Interviewer: An acidic aspartate sits on a helix at this site, near a loop bearing glycine and glutamine. It belongs to a stress responsive A/B barrel domain protein from Pseudomonadota, and the binder is a nanobody.

Target sequence: MIEHCVFIRFQDDVVPEKCLQLVQAFEDLQGQMDGLVSISAGHNTPFEAKSHGFEYGFIARFTSNKALLAYQADPRHQVLGAALVAHAQGGLDGIFVFDLAHS

Starting nanobody: QVQLQESGGGLVQAGGSLRLSCAVSGITASERSMYWYRQAPGKQRELVAIIIRSGATYYADSAKGRFTISRDNTKNTVYLQMDNLKPEDTAVYYCNAYRDGQHYWGQGTQVTVSS

Folding the sequences together gives this model.
């Protein structure tokens, strides 16, 4: 199992409703790809104030590395990902990715 | 039975506009993402536009600023408004949905843009 964690530091002028819309768009990919178990999108609950500006994101769960790579190459993902980059602070610099492998 | 039927293609001069329609039956278009793809002769089918369940829309770079995907929930119909058409937009345009592990495609509608 791989938890593909994607968190975004959005540009200051992107309103909260748009930030949430952009990450929630990825939830519509659920059920559309082999090996994609689930996608959950949302915002940080800032109990510890340690998010470093990454206040929105999603977690996509995959059965394998192969499934994650196929997701990354899918044009539907690529179009949605380009929209994230366009609204992220500093483009790719505003996107944090962490891939957690576990059993 | 899921069926998708495209219409509205044709011959148009460069700079012109066309509106494509996709009549959807057997599924509800507002309950899932709907897609427009196109395929030029000798090329791979490419994604053009996405409309998700919420109604938000997303576009491939080749379509941004010129094409608009929309949905009429009362008619269960998806549209592609194509403006400022160019010869490189010449292709068969396909409506697409994904349900229960399967892609569903229409038969396609030909768009031909003359210079």
């Amino acid at each position: 199992m791989i938890e593909h964690c994607v968190f975004i530091r959005f540009q200051d002028d992107v309103v909260p409703e748009k930030c949430l819309q952009l990450v929630q768009a990825f939830e519509d990919l659920q059920g559309q790809m082999d090996g994609l178990v689930s996608i959950s999108a949302g915002h940080n609950t800032p109990f510890e104030a340690k998010s470093h500006g990454f206040e929105y994101g999603f977690i996509a769960r995959f059965t394998s590395n192969k499934a994650l790579l196929a997701y990354q190459a899918d044009p539907r993902h690529q179009v949605l990902g380009a929209a994230l980059v366009a609204h992220a602070q500093g483009g790719l610099d505003g996107i944090f990715v962490f891939d957690l492998a576990h059993s | 039975q899921v069926q998708l039927q495209e219409s509205g293609g044709g011959l148009v001069q460069a700079g012109g506009s066309l509106r494509l329609s996709c009549a959807v039956s057997g599924i509800t278009a507002s309950e899932r993402s709907m897609y427009w793809y196109r395929q030029a002769p000798g090329k791979q089918r490419e994604l053009v536009a996405i409309i998700i369940r919420s109604g938000a829309t997303y576009y491939a770079d080749s379509a941004k600023g010129r094409f608009t995907i929309s949905r009429d929930n009362t008619k269960n119909t998806v549209y592609l408004q194509m403006d400022n058409l160019k010869p490189e937009d010449t292709a068969v345009y396909y409506c697409n949905a994904y349900r229960d592990g399967q892609h569903y495609w229409g038969q396609g509608t030909q768009v031909t843009v003359s210079s």

How do they meet?

Designer: Every structure and outcome here comes from computation, with no binding measured. Numbering runs sequentially along each chain. The binder's Ser33 and Arg53 hydrogen-bond to that aspartate, Asp28, and Arg53 also forms a salt bridge with it. Binder Tyr35 and Tyr98 meet the target's Gly31–Gln32 loop, while Leu47, Ile50 and Tyr58 cover a helical patch including target Val79, Leu80 and Ala83. Each variant is compared with the baseline, the best design so far.

Interviewer: What do the binder swaps S33G in CDR1 and Y59H in CDR2 do?

Designer: They are predicted to weaken binding. Glycine has no hydroxyl to bond with target Asp28, while position 59 only grazes target Val79 either way. That suggests position 33 matters more, though neither swap is isolated.

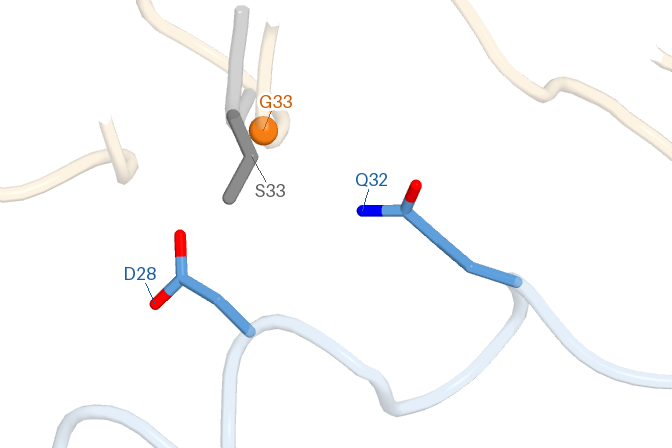
S33G beside target Asp28 and Gln32, with the old side chain gray, the new one orange and target residues blue. Throughout, dashed lines are the polar contacts of just the one model drawn; the text counts only contacts that most of the models share.

Interviewer: And S33A with I52S in CDR2?

Designer: This variant scores far above the start and becomes the baseline. Ala33 rests against target Asp28, so that hydroxyl appears dispensable. Ser52 gives up isoleucine's packing on target Ala25 and Asp28. Less bulk may let the helix settle closer, but the contacts don't explain so large a gain.

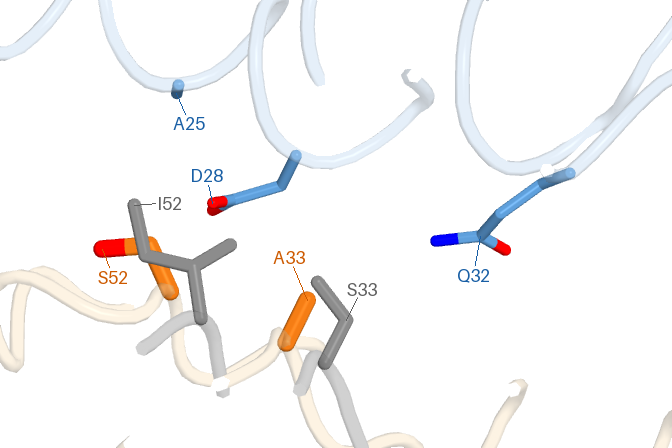
S33A and I52S with target Ala25, Asp28 and Gln32.

Interviewer: What about I50L and R53K, both in CDR2?

Designer: The pair is predicted to impair binding. Leu50 keeps target Val79 but loses Leu80. Lys53 retains the backbone hydrogen bond to target Asp28, without arginine's packing or salt bridge. Shape may matter even when greasiness and charge are conserved.

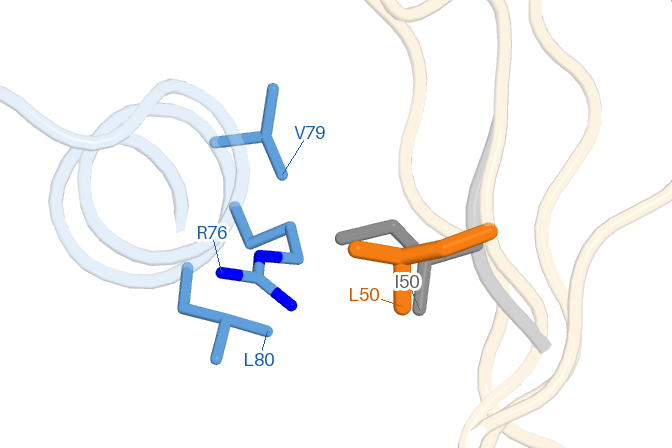
I50L with target Arg76, Val79 and Leu80.

Interviewer: Suppose the swaps are R53L and Y59R?

Designer: That variant is far less likely to bind, by the model. It has no reliable placement, so its contacts are unknown. Leucine cannot form a salt bridge with target Asp28, a possible cause, though Arg59 may contribute.

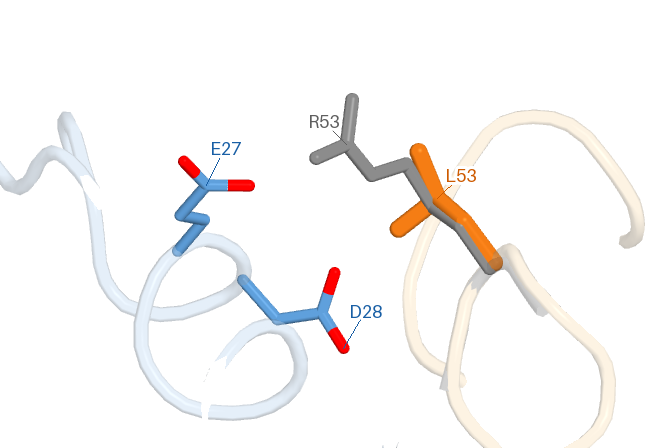
R53L with target Glu27 and Asp28.

Interviewer: How about Y35E in CDR1 and Y98N in CDR3?

Designer: They score far below the baseline, with no trustworthy pose. Tyr35 hydrogen-bonds to target Gln32 and lies against Arg76, while Tyr98 covers Gly31 and Gln32 and bonds to the Gly31 backbone. Smaller polar replacements probably cannot supply that coverage.

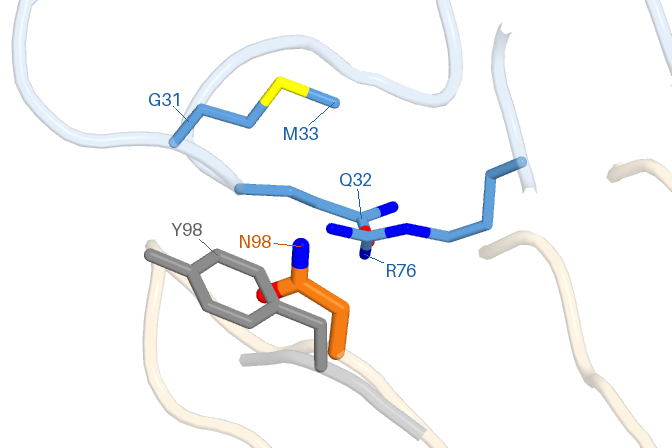
Y98N, laid onto the earlier design's pose, with target Gly31, Gln32, Met33 and Arg76.

Interviewer: And Y35T with S54T in CDR2?

Designer: These are predicted to weaken binding greatly, and the model cannot settle on a pose. Ser54 only brushes target Gln21, so I suspect position 35. Threonine has a hydroxyl, but nothing like tyrosine's reach toward target Gln32.

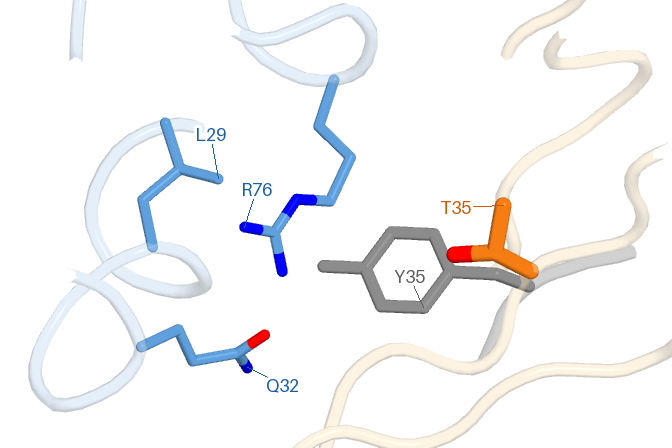
Y35T with target Leu29, Gln32 and Arg76.

Interviewer: What happens with Y58L in CDR2 and Q102V in CDR3?

Designer: They are predicted to improve binding, and both enter the baseline. Leu58 keeps target Leu80 but loses Ala25 and Ala83, and position 102 has no consistent contact before or after. Binder Ser52 now meets target Ala25 and Ser54 hydrogen-bonds to Gln21, although Arg53 loses its salt bridge. A slight reseating of CDR2 may explain the gain.

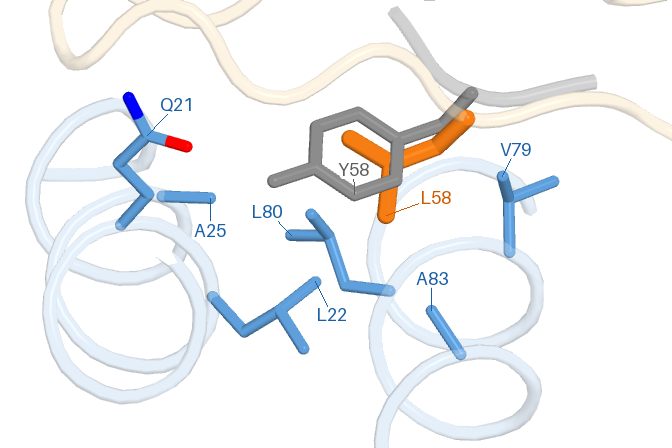
Y58L with target Gln21, Leu22, Ala25, Val79, Leu80 and Ala83.

Interviewer: Then Y35F with L58I?

Designer: Together they score far below the baseline, leaving the placement uncertain. Phenylalanine lacks the hydroxyl that bonds to target Gln32, and isoleucine branches nearer the backbone, perhaps fitting Leu80 poorly. Either could be responsible.

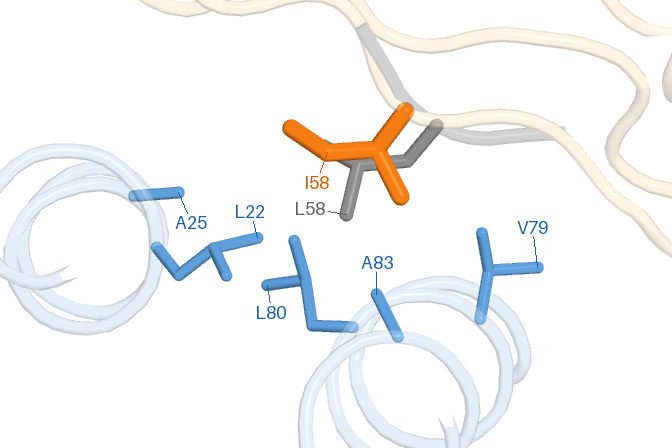
L58I with target Leu22, Ala25, Val79, Leu80 and Ala83.

Interviewer: What about two histidines, A33H and R53H?

Designer: By the model, the variant is much less likely to bind, and no dependable pose emerges. Both original residues touch target Asp28. A ring may crowd the space alanine fills, and histidine at 53 is shorter than arginine and usually uncharged.

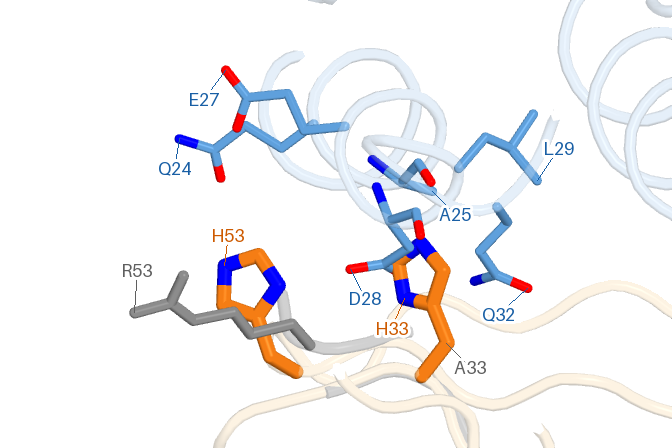
A33H and R53H, laid onto the earlier design's pose, with target Ala25, Glu27, Asp28 and Gln32.

Interviewer: And Y35N with R53Y?

Designer: They are predicted to impair binding severely. With the pose unresolved, I can only infer that asparagine is too short to span target Gln32 and Arg76, and that tyrosine offers the acidic helix no positive charge.

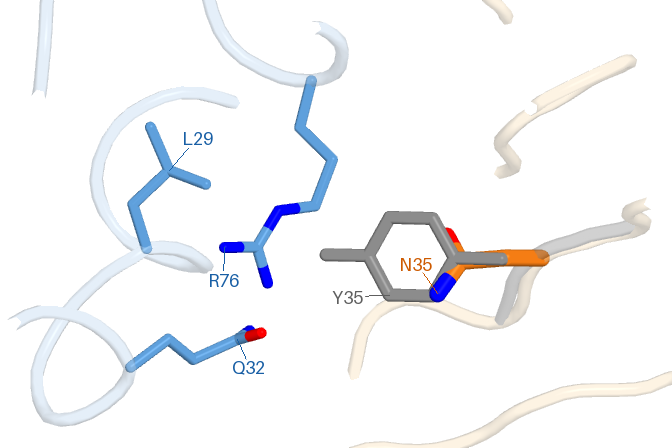
Y35N, laid onto the earlier design's pose, with target Leu29, Gln32 and Arg76.

Interviewer: How do T28I in CDR1 and S54A fare?

Designer: They score about level with the baseline, which stays. Binder position 28 has no lasting contact either way. Ala54 loses serine's side-chain hydrogen bond to target Gln21 but keeps the backbone bond and packing, and Arg53 gains a salt bridge to target Glu27. The hydroxyl seems optional.

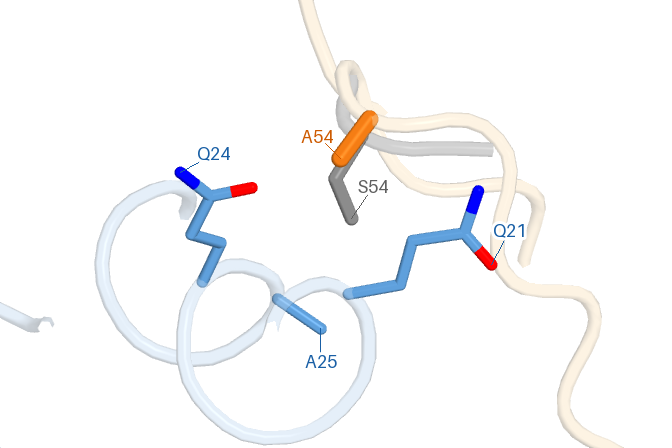
S54A with target Gln21, Gln24 and Ala25.

Interviewer: What if Y35F accompanies Y98I?

Designer: Binding is predicted to weaken sharply. Phe35 still lies on target Arg76 but loses the hydrogen bond to Gln32. Ile98 touches Gln32 but loses both packing and bonding with Gly31. Greasy contact alone seems insufficient at this polar loop, even with Arg53 reaching Glu27.

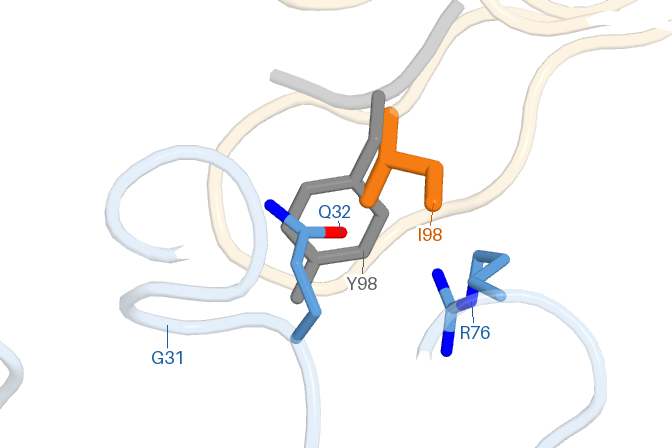
Y98I with target Gly31, Gln32 and Arg76.

Interviewer: And Y35R with R53Y?

Designer: That scores far below the baseline, with no credible pose. Arg35 would put positive charge near target Arg76, while Tyr53 removes it near Asp28. Both could hurt.

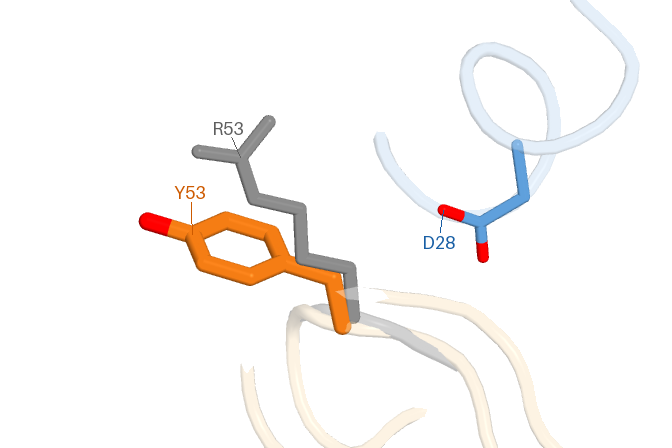
R53Y, laid onto the earlier design's pose, with target Asp28.

Interviewer: What of L58F with H103K in CDR3?

Designer: They are predicted to strengthen binding and join the baseline. Phe58 reaches target Leu22, Ala25, Leu80 and Ala83, where leucine meets only Leu80. Lys103 loses histidine's faint touches on Gln32 and Arg76. Binder Tyr35 adds packing on Gln32, Arg53 pairs with Glu27, and Tyr98 trades its Gly31 hydrogen bond for one to Arg76, while Ser54 loses its Gln21 bonds. Filling the nonpolar patch is a plausible reason, though not isolated.

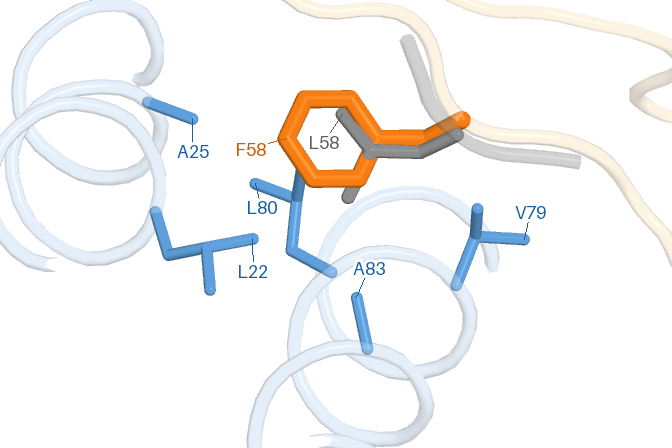
L58F with target Leu22, Ala25, Val79, Leu80 and Ala83.

Interviewer: How about Y35D with R53A?

Designer: The model makes this far less likely to bind. Asp35 loses target Gln32 and hardly reaches Arg76, despite their opposite charges. Ala53 keeps the backbone bond to Asp28 but cannot pair with Glu27. Extra packing on Arg76 by binder Ile50 and Tyr98 apparently doesn't compensate.

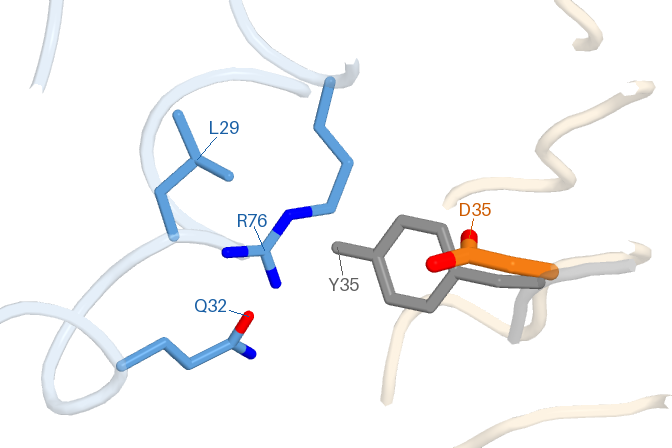
Y35D with target Leu29, Gln32 and Arg76.

Interviewer: And S52Y with G101Q in CDR3?

Designer: They are predicted to impair binding greatly, and no firm pose results. Ser52 sits against target Ala25, where tyrosine may not fit. Gly101 skims target Gly31, so glutamine could also crowd the loop.

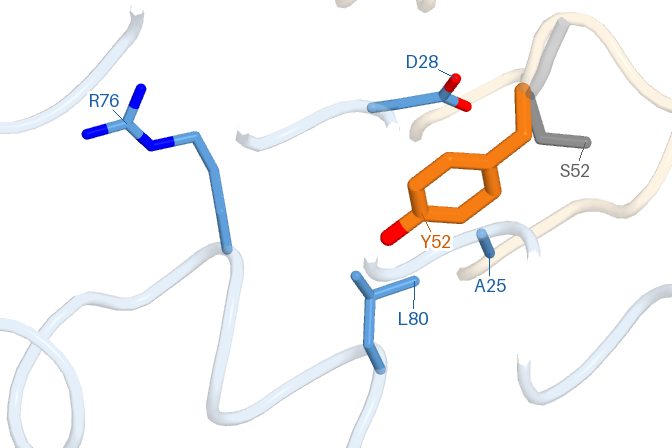
S52Y, laid onto the earlier design's pose, with target Ala25, Asp28, Arg76 and Leu80.

Interviewer: What about S52D with G101S?

Designer: This variant scores below the baseline. Asp52 brings negative charge close to target Asp28, and binder Arg53 loses its Glu27 salt bridge. Ser101 gains hydrogen bonds to the target's Gly31 backbone, but repulsion probably outweighs them.

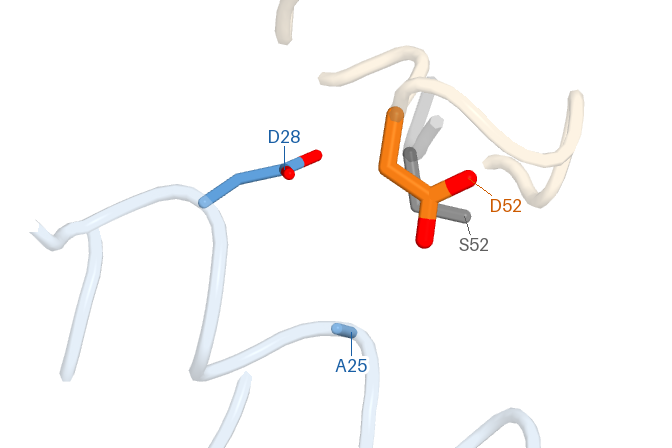
S52D with target Ala25 and Asp28.

Interviewer: Which design comes out best overall?

Designer: The one carrying S33A, I52S, Y58F, Q102V and H103K. It scores far above the start, with a confidently predicted interface.

Final nanobody: QVQLQESGGGLVQAGGSLRLSCAVSGITASERAMYWYRQAPGKQRELVAIISRSGATFYADSAKGRFTISRDNTKNTVYLQMDNLKPEDTAVYYCNAYRDGVKYWGQGTQVTVSS

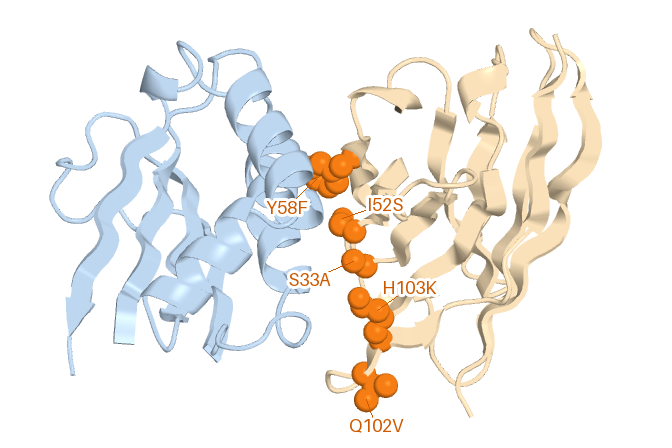
The final complex, with the target pale blue, the binder pale orange and side chains differing from the start as orange spheres.

Interviewer: So what does this target want from a binder?

Designer: The predictions favor tyrosines at binder positions 35 and 98, offering rings and hydrogen bonds to target Gln32 and Arg76. They favor Arg53 beside the acidic Glu27 and Asp28, with small, neutral Ala33 and Ser52 against that helix. Leu47, Ile50 and Phe58 supply nonpolar cover around target Val79, Leu80 and Ala83.

Since the swaps come in pairs, individual roles remain inferences. Still, every variant replacing Tyr35, Tyr98 or Arg53 scores below its baseline. The predictions argue against those swaps, against bulky rings at 33 or 52, and against negative charge beside target Asp28.